# Side-chain replacements in a minibinder against a YdhG-like protein

The target is a bacterial YdhG-like domain-containing protein: MAYEAKTRPTDADVGQFVETVRSPTRRRDAYTLLDLHAQITGLEPVMWGPSIIGYGSHHYRYATGHEGDMPAAAFSPRTAATTFYLYGQDDDDHLLAELGPHRRGVGCLYVTNLERVDMDVLERLIRRSYEALTP

The starting design is a helical minibinder of 76 residues: HITIKELFDIFVKENKEKIEKEKPYLSKERLKEAKDLLNLLKEDGKSPEDSDKEKKYAQGIIMSLINEVLDPLFRQ

This is the structural model for those sequences.
């Protein structure tokens, strides 16, 4: 069994991680996002590495036979911003125009303060991505 | 040519001791996960048009893992 406990955190590990987030804004936003992602997915959070909080699992397999798992929905409270991991984000331009302050990366979205964004729009972005990975 | 996976493997190998000392949760298992995800970036899969969406999503996660490895080594 190659996936022993040291690479697969529990719910307790998520709470411990969020408490280590030094920025009060980032930590407050992380708690809000724990609730939001649970509401969207109906699942409990799992740590995917040292900082990625993930919900569910999406299995991928390439034609070359290479395969693995990724969270079906995920975010990471990081020093400079909260990172959201969004599948198919290129189709979201109209929602992103309505979201409020953000920056885009490949496969991800950065937000520094949830008080400055439209939380209904953010929920739609996360839900669309999750449902696209879990039809 | 050198792939992104090969560059990542070289960087991890050259900085192994610093990574293990400063970021023990970036274990061999986690670095192996990052390496496996980097393979997605170099493969020209024969997948449908959704393969670009898969690659971009995986790239977001891979870049987070790479930044977690590189951040304390490069921000000094």
């Amino acid at each position: 069994m190659a996936y022993e406990a040291k690479t697969r955190p529990t719910d307790a590990d998520v709470g411990q991680f969020v408490e280590t987030v030094r920025s009060p804004t980032r930590r407050r936003d992380a708690y809000t996002l724990l609730d939001l992602h649970a509401q969207i997915t109906g699942l409990e959070p799992v740590m995917w590495g040292p900082s990625i909080i993930g919900y569910g699992s999406h299995h991928y397999r390439y034609a070359t036979g290479h395969e693995g798992d990724m969270p079906a929905a995920a975010f990471s409270p990081r020093t400079a911003a909260t990172t959201f991991y969004l599948y198919g984000q290129d189709d979201d331009d109209h929602l992103l125009a309505e979201l409020g302050p953000h920056r885009r990366g490949v496969g991800c979205l950065y937000v520094t303060n949830l008080e400055r964004v439209d939380m209904d729009v953010l929920e739609r972005l996360i839900r669309r991505s999750y449902e696209a990975l879990t039809p | 040519h050198i792939t992104i996976k090969e560059l990542f493997d070289i960087f991890v190998k050259e900085n192994k001791e610093k990574i293990e000392k400063e970021k023990p949760y970036l274990s061999k298992e986690r670095l192996k996960e990052a390496k496996d995800l980097l393979n997605l970036l170099k493969e020209d899969g024969k997948s449908p048009e959704d393969s670009d969406k898969e690659k971009k999503y995986a790239q977001g996660i891979i870049m987070s893992l790479i930044n977690e490895v590189l951040d304390p080594l490069f921000r000094q």

The target site is built mainly from strands and loops. It mixes aromatic and aliphatic side chains, including Ile52, Tyr60, Tyr62, Met70 and Tyr85, with polar and charged ones. All structures and binding outcomes here come from prediction rather than measurement.

Each trial makes one or two replacements in the best binder so far, called the reference. The first reference is the starting design, which cannot be placed reliably on the target, so its residues have no assignable contacts.

## 1. Glu68→Phe

An aromatic ring replaces a carboxylate in the binder's third helix. The Glu68→Phe variant is predicted to lose affinity for the target and is set aside. Its placement is also uncertain, so no contact explains the loss.

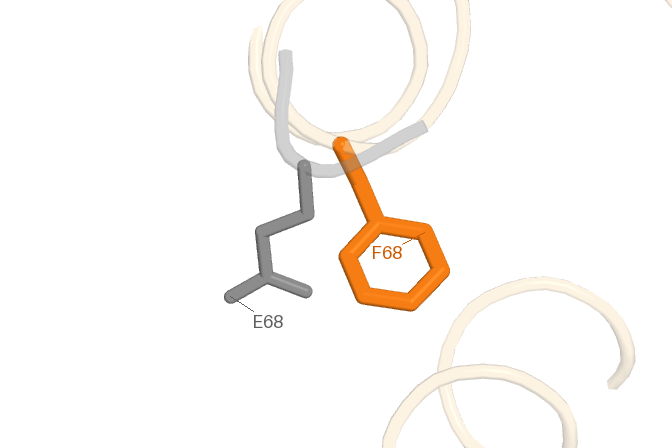
Glu68→Phe, with the old binder laid onto the new pose, the old side chain gray and the new one orange; target residues, otherwise blue, are too distant to be drawn. Dashes in these pictures mark polar contacts in a single prediction; the text follows the consensus of the predictions, so the two can differ.

## 2. Arg30→Trp and Ile61→Tyr

Aromatic side chains enter the binder's second and third helices. Together they are expected to leave affinity about where it was, and the reference stands.

This variant does have assignable contacts. Trp30 rests against target Lys6, while Tyr61 hydrogen-bonds to the backbone of target Trp48 and lies against that residue, Ile52, Met70 and Pro71. Plausible contacts alone evidently do not ensure a predicted gain.

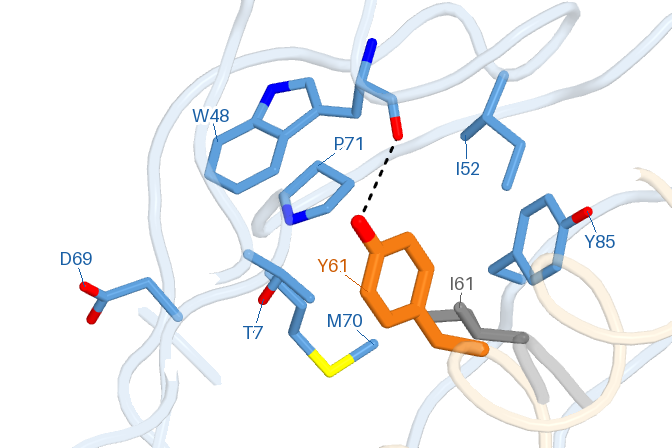
Ile61→Tyr among target residues including Trp48, Ile52, Met70, Pro71 and Tyr85.

## 3. Leu37→Glu and Lys53→Glu

A hydrophobic residue in the binder's second helix and a basic one in its third both become acidic. The binder carrying this pair is predicted to bind less well than the reference and is dropped. The added negative charge may be unfavorable, but there is no dependable complex in which to check.

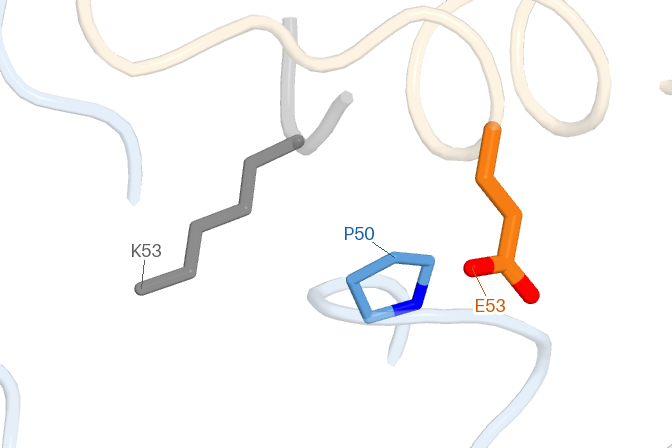
Lys53→Glu with target Pro50, the old binder laid onto the new pose.

## 4. Gly60→Asn

An amide side chain is added where the binder's third helix has only a hydrogen. The Gly60→Asn variant is computed to lose affinity, so glycine stays. The binding geometry remains unresolved, as does the cause.

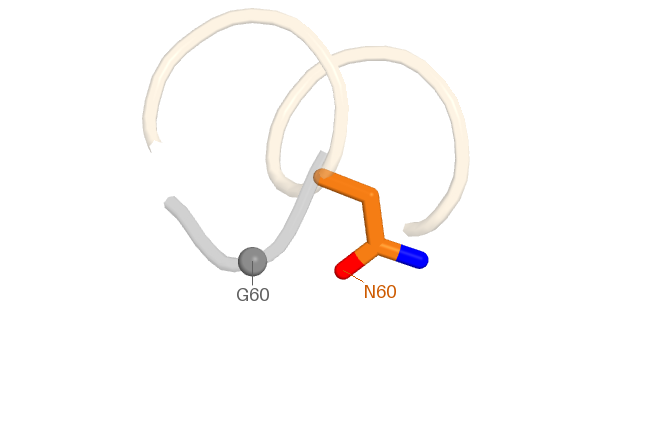
Gly60→Asn, the old binder laid onto the new pose, with no target residue near enough to draw.

## 5. Ser47→Val and Tyr57→Val

Valine replaces a loop serine and a third-helix tyrosine of the binder. These replacements are expected to lower affinity, and neither is kept. No reliable contacts emerge. Valine is smaller than tyrosine and a modest helix former, which could matter, but the loop change could equally be responsible.

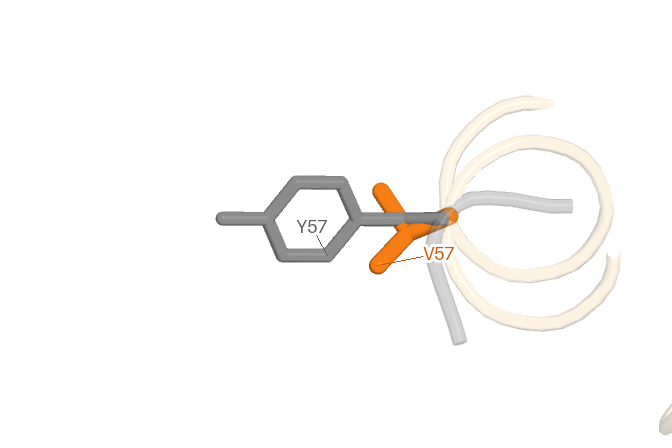
Tyr57→Val, the old binder laid onto the new pose, with no target residue in drawing range.

## 6. Lys53→His

Binder Lys53 now changes alone, to a shorter and mostly uncharged side chain. The resulting binder underperforms the reference in predicted binding. Its position on the target is unsettled, so a need for lysine's reach or charge is only an inference.

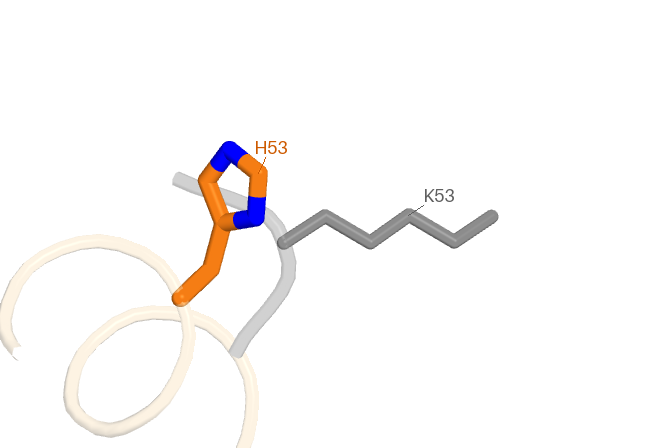
Lys53→His, the old binder laid onto the new pose, with no target residue close enough to show.

## 7. Leu40→Ile

This exchange in the binder's second helix moves a branch point while preserving size and hydrophobicity. The Leu40→Ile variant is predicted to keep roughly the affinity of the reference. It still lacks a well-defined binding mode, and leucine is retained.

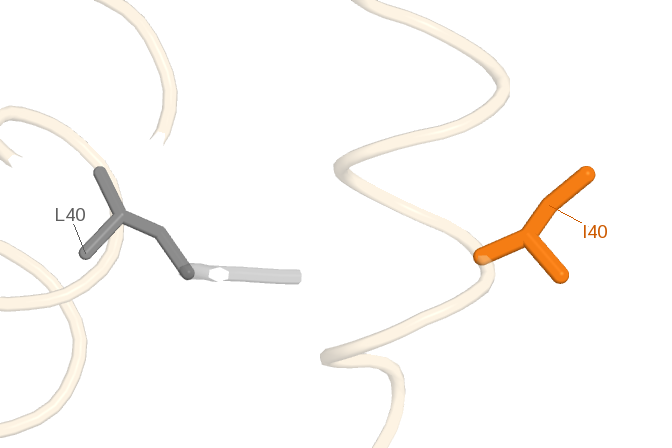
Leu40→Ile, the old binder laid onto the new pose, with no target residue nearby to draw.

## 8. Lys55→Ile and Tyr57→Phe

The binder's third helix gives up a positive charge and a phenolic hydroxyl. The pair is expected to lower affinity and is not adopted. Without a trustworthy placement, the loss cannot be traced to either group.

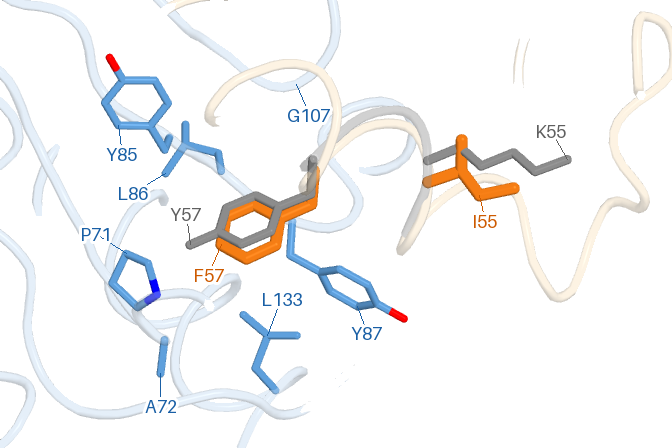
Tyr57→Phe and Lys55→Ile with target residues including Pro71, Tyr85, Leu86, Tyr87 and Leu133.

## 9. Ser51→Trp and Glu68→Trp

Tryptophan replaces both a loop serine and Glu68 of the binder. This variant is modelled as binding more weakly than the reference, which stays. The extra aromatic surface yields no convincing interface, and the reason for the loss is open.

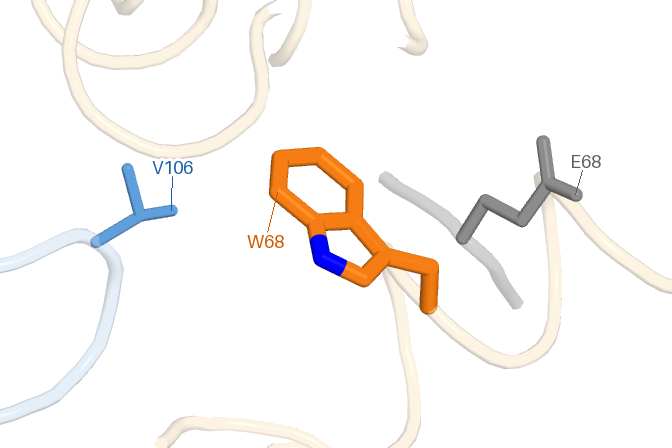
Glu68→Trp with target Val106, the old binder laid onto the new pose.

## 10. Lys53→Leu and Lys56→Tyr

Two lysines in the binder's third helix become neutral. The variant is predicted to lose affinity and is discarded. Contacts again cannot be assigned, but every variant lacking Lys53 has fared worse, which suggests that its charge is useful.

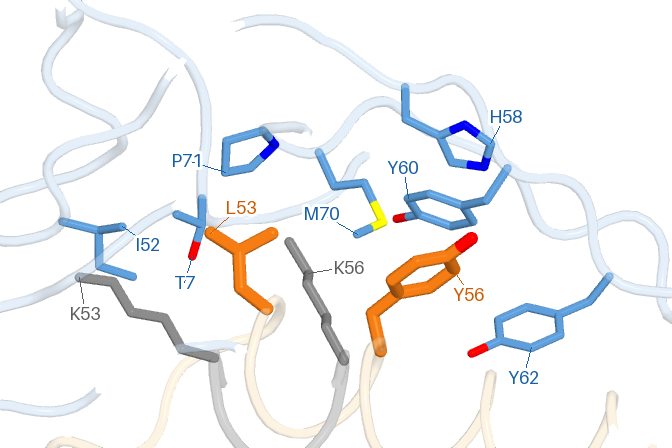
Lys53→Leu and Lys56→Tyr with target residues including His58, Tyr60, Tyr62 and Met70, the old binder laid onto the new pose.

## 11. Glu68→Asp

Binder Glu68, still without a known partner, is shortened by one methylene group. Glu68→Asp is expected to raise affinity for the target, and this variant becomes the reference.

The binder now takes a definite position. Asp68 forms a salt bridge with target Arg78, hydrogen-bonds to target Ser51 and rests against target Pro50. The likely explanation combines charge with geometry: the shorter side chain holds its carboxylate where both polar partners can engage it. Glutamate has the charge but may be too long or flexible, while phenylalanine and tryptophan cannot form the salt bridge.

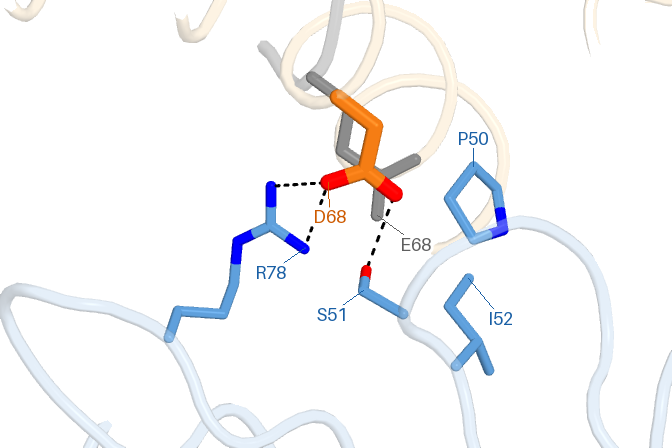
Glu68→Asp with target Pro50, Ser51, Ile52 and Arg78.

## 12. Asp36→Glu and Gln59→Ala

Asp36, in the binder's second helix, grazes target His66, and Gln59, in the third, lies against target Val106. The binder carrying both replacements roughly matches the reference in predicted binding and is not carried forward.

Glu36 finds no lasting partner, Ala59 only brushes target Val106, and binder Glu33 loses its contact with target Lys6. These contacts probably contribute little, although opposing effects could cancel.

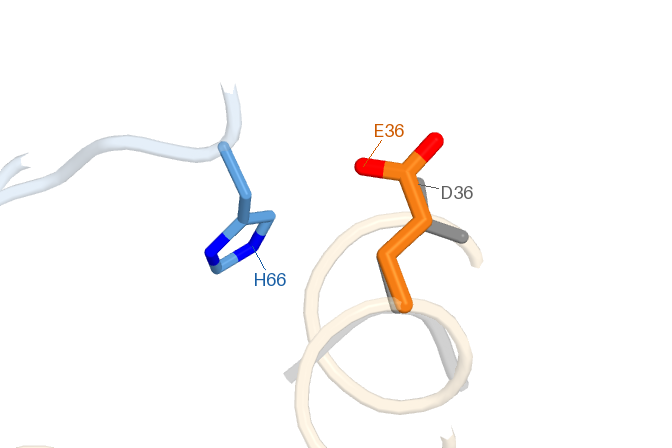
Asp36→Glu with target His66, the old binder laid onto the new pose.

## 13. Asp50→Met and Gln59→Ala

Binder Asp50, in the loop before the third helix, touches target Tyr62, while Gln59 touches target Val106. The variant with both replacements is predicted to gain a great deal of affinity and becomes the reference.

Met50 lies against both Tyr60 and Tyr62 of the target, and Ala59 makes no persistent contact. The binder also shifts, bringing its Phe11 onto target Val106 and its Glu49 onto target Arg61, while its Ser64 leaves target Ile52.

A flexible, nonpolar thioether plausibly suits two aromatic rings better than a carboxylate, which is costly to remove from water. Trial 12 also contains Gln59→Ala and brings no gain, which points toward methionine, but neither replacement is tested alone.

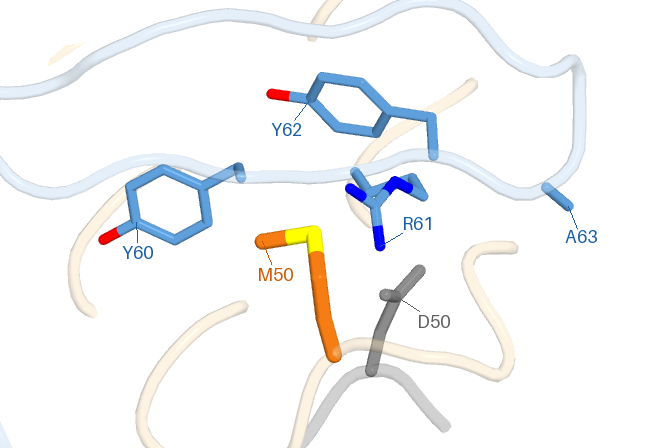
Asp50→Met with target Tyr60, Arg61, Tyr62 and Ala63.

## 14. Met50→Tyr and Ile61→Pro

Binder Met50 contacts target Tyr60 and Tyr62, and binder Ile61 sits against target Met70, Pro71 and Tyr85. Replacing both is expected to lower affinity sharply, so the reference is unchanged.

The defined binding mode disappears. Proline lacks the backbone amide hydrogen needed within a helix and probably distorts the third helix, although the bulkier, stiffer Tyr50 may also contribute.

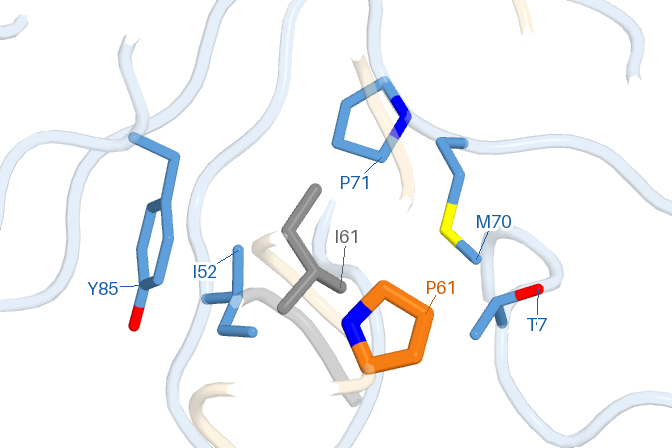
Ile61→Pro with target Thr7, Ile52, Met70, Pro71 and Tyr85, the variant laid onto the earlier design's pose.

## 15. Ile61→Leu and Ser64→Trp

These binder residues lie one helical turn apart. Both touch target Tyr85, to which Ser64 also hydrogen-bonds. The binder carrying the two replacements falls far below the reference in predicted binding and is rejected.

It can no longer be positioned with confidence. Tryptophan may be too large for the space that serine occupies, and it removes the hydrogen-bonding hydroxyl. An effect of leucine's different branching cannot be excluded.

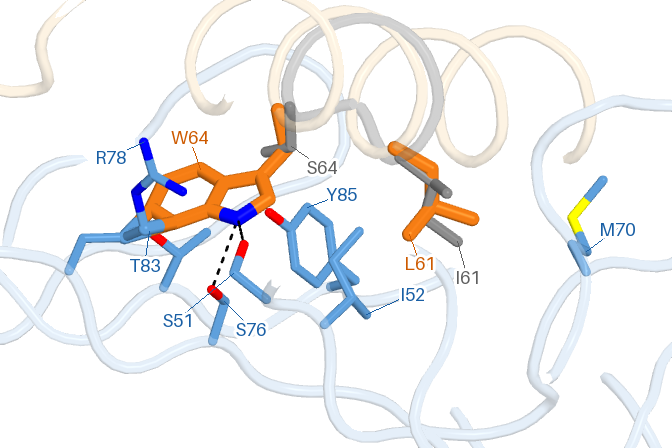
Ser64→Trp and Ile61→Leu with target residues including Ile52, Met70, Arg78 and Tyr85.

## 16. Asp36→Leu and Glu49→Asp

Binder Asp36 now grazes target Lys6, and binder loop residue Glu49 lies along target Arg61. The double variant is computed to keep about the same affinity, and the reference stands.

Leu36 has no stable partner, and the shorter Asp49 scarcely reaches target Arg61. Binder Leu40 and Leu65 also lose contact with target Ala5 and Thr7, respectively. These interactions appear to have little net influence.

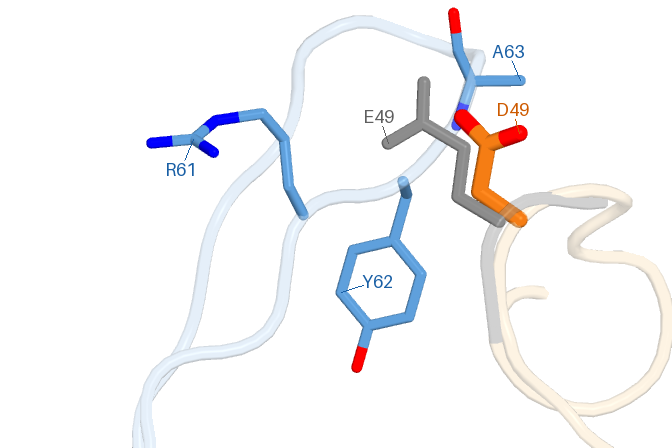
Glu49→Asp with target Arg61, Tyr62 and Ala63.

## 17. Phe11→Leu and Asp44→Val

Phe11, in the binder's first helix, touches target Val106, and Asp44, in the second, touches target Tyr62. The two replacements are expected to raise affinity, and both are carried forward.

Leu11 keeps the contact with target Val106, while Val44 only skims target Tyr60 and Tyr62. Elsewhere, binder Ser47 gains a hydrogen bond to the backbone of target Tyr62, and binder Ile61 and Ser64 settle against target Ile52. Binder Leu40 leaves target Ala5, and Ile61 leaves target Met70. Removing a charge beside the tyrosines may let the binder seat better, but the smaller Leu11 could also permit that adjustment.

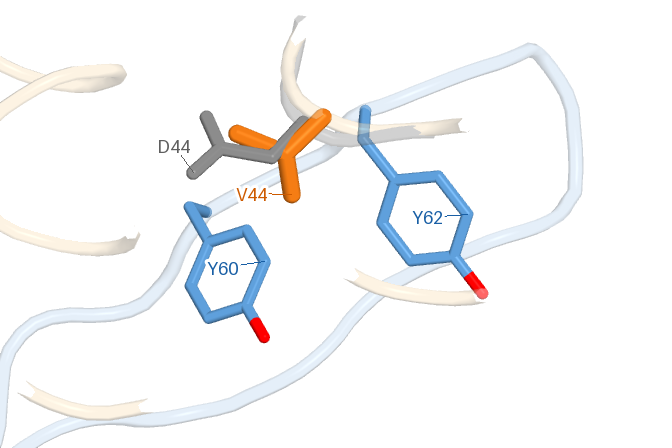
Asp44→Val with target Tyr60 and Tyr62.

## The resulting interface

The best design is that of trial 17, which carries Phe11→Leu, Asp44→Val, Asp50→Met, Gln59→Ala and Glu68→Asp and is predicted to bind far better than the start.

Its sequence is: HITIKELFDILVKENKEKIEKEKPYLSKERLKEAKDLLNLLKEVGKSPEMSDKEKKYAAGIIMSLINDVLDPLFRQ

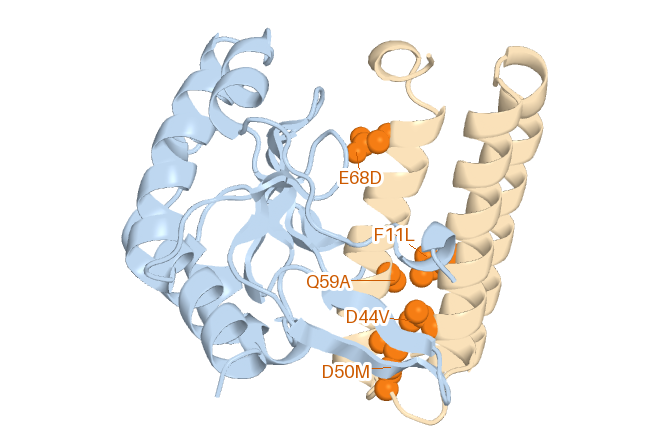
The whole final complex, with the target pale blue, the binder pale orange and the side chains that differ from the start as orange spheres.

The predictions favor an interface carried chiefly by the binder's third helix. The clearest preference is for a short acidic side chain at position 68, facing target Ser51 and Arg78. Along the same helix, hydrophobic Ile61 and Leu65 cover target Ile52, and the small Ser64 hydrogen-bonds to target Tyr85. The aromatic Tyr57 lies among target Met70, Tyr85 and Tyr87 and hydrogen-bonds to the backbone of target Pro71. Binder Lys53 and Lys56 pair with target Asp91 and Asp90, respectively, which may explain the predicted losses in variants that remove them.

Beside target Tyr60 and Tyr62, the favored designs carry nonpolar residues in place of aspartates, with methionine at binder position 50 and valine at 44, although each arrives with a second replacement. Binder leucines at 7 and 11 supply a hydrophobic surface for target Val106. Binder positions 36, 40 and 49 appear to tolerate the changes tried.

The predictions argue against aromatic residues at binder position 68, asparagine at 60 and loss of the lysine at 53. On the less direct evidence of paired replacements, they also disfavor giving up Tyr57 and, most strongly, placing proline at 61 or a bulky ring at 64.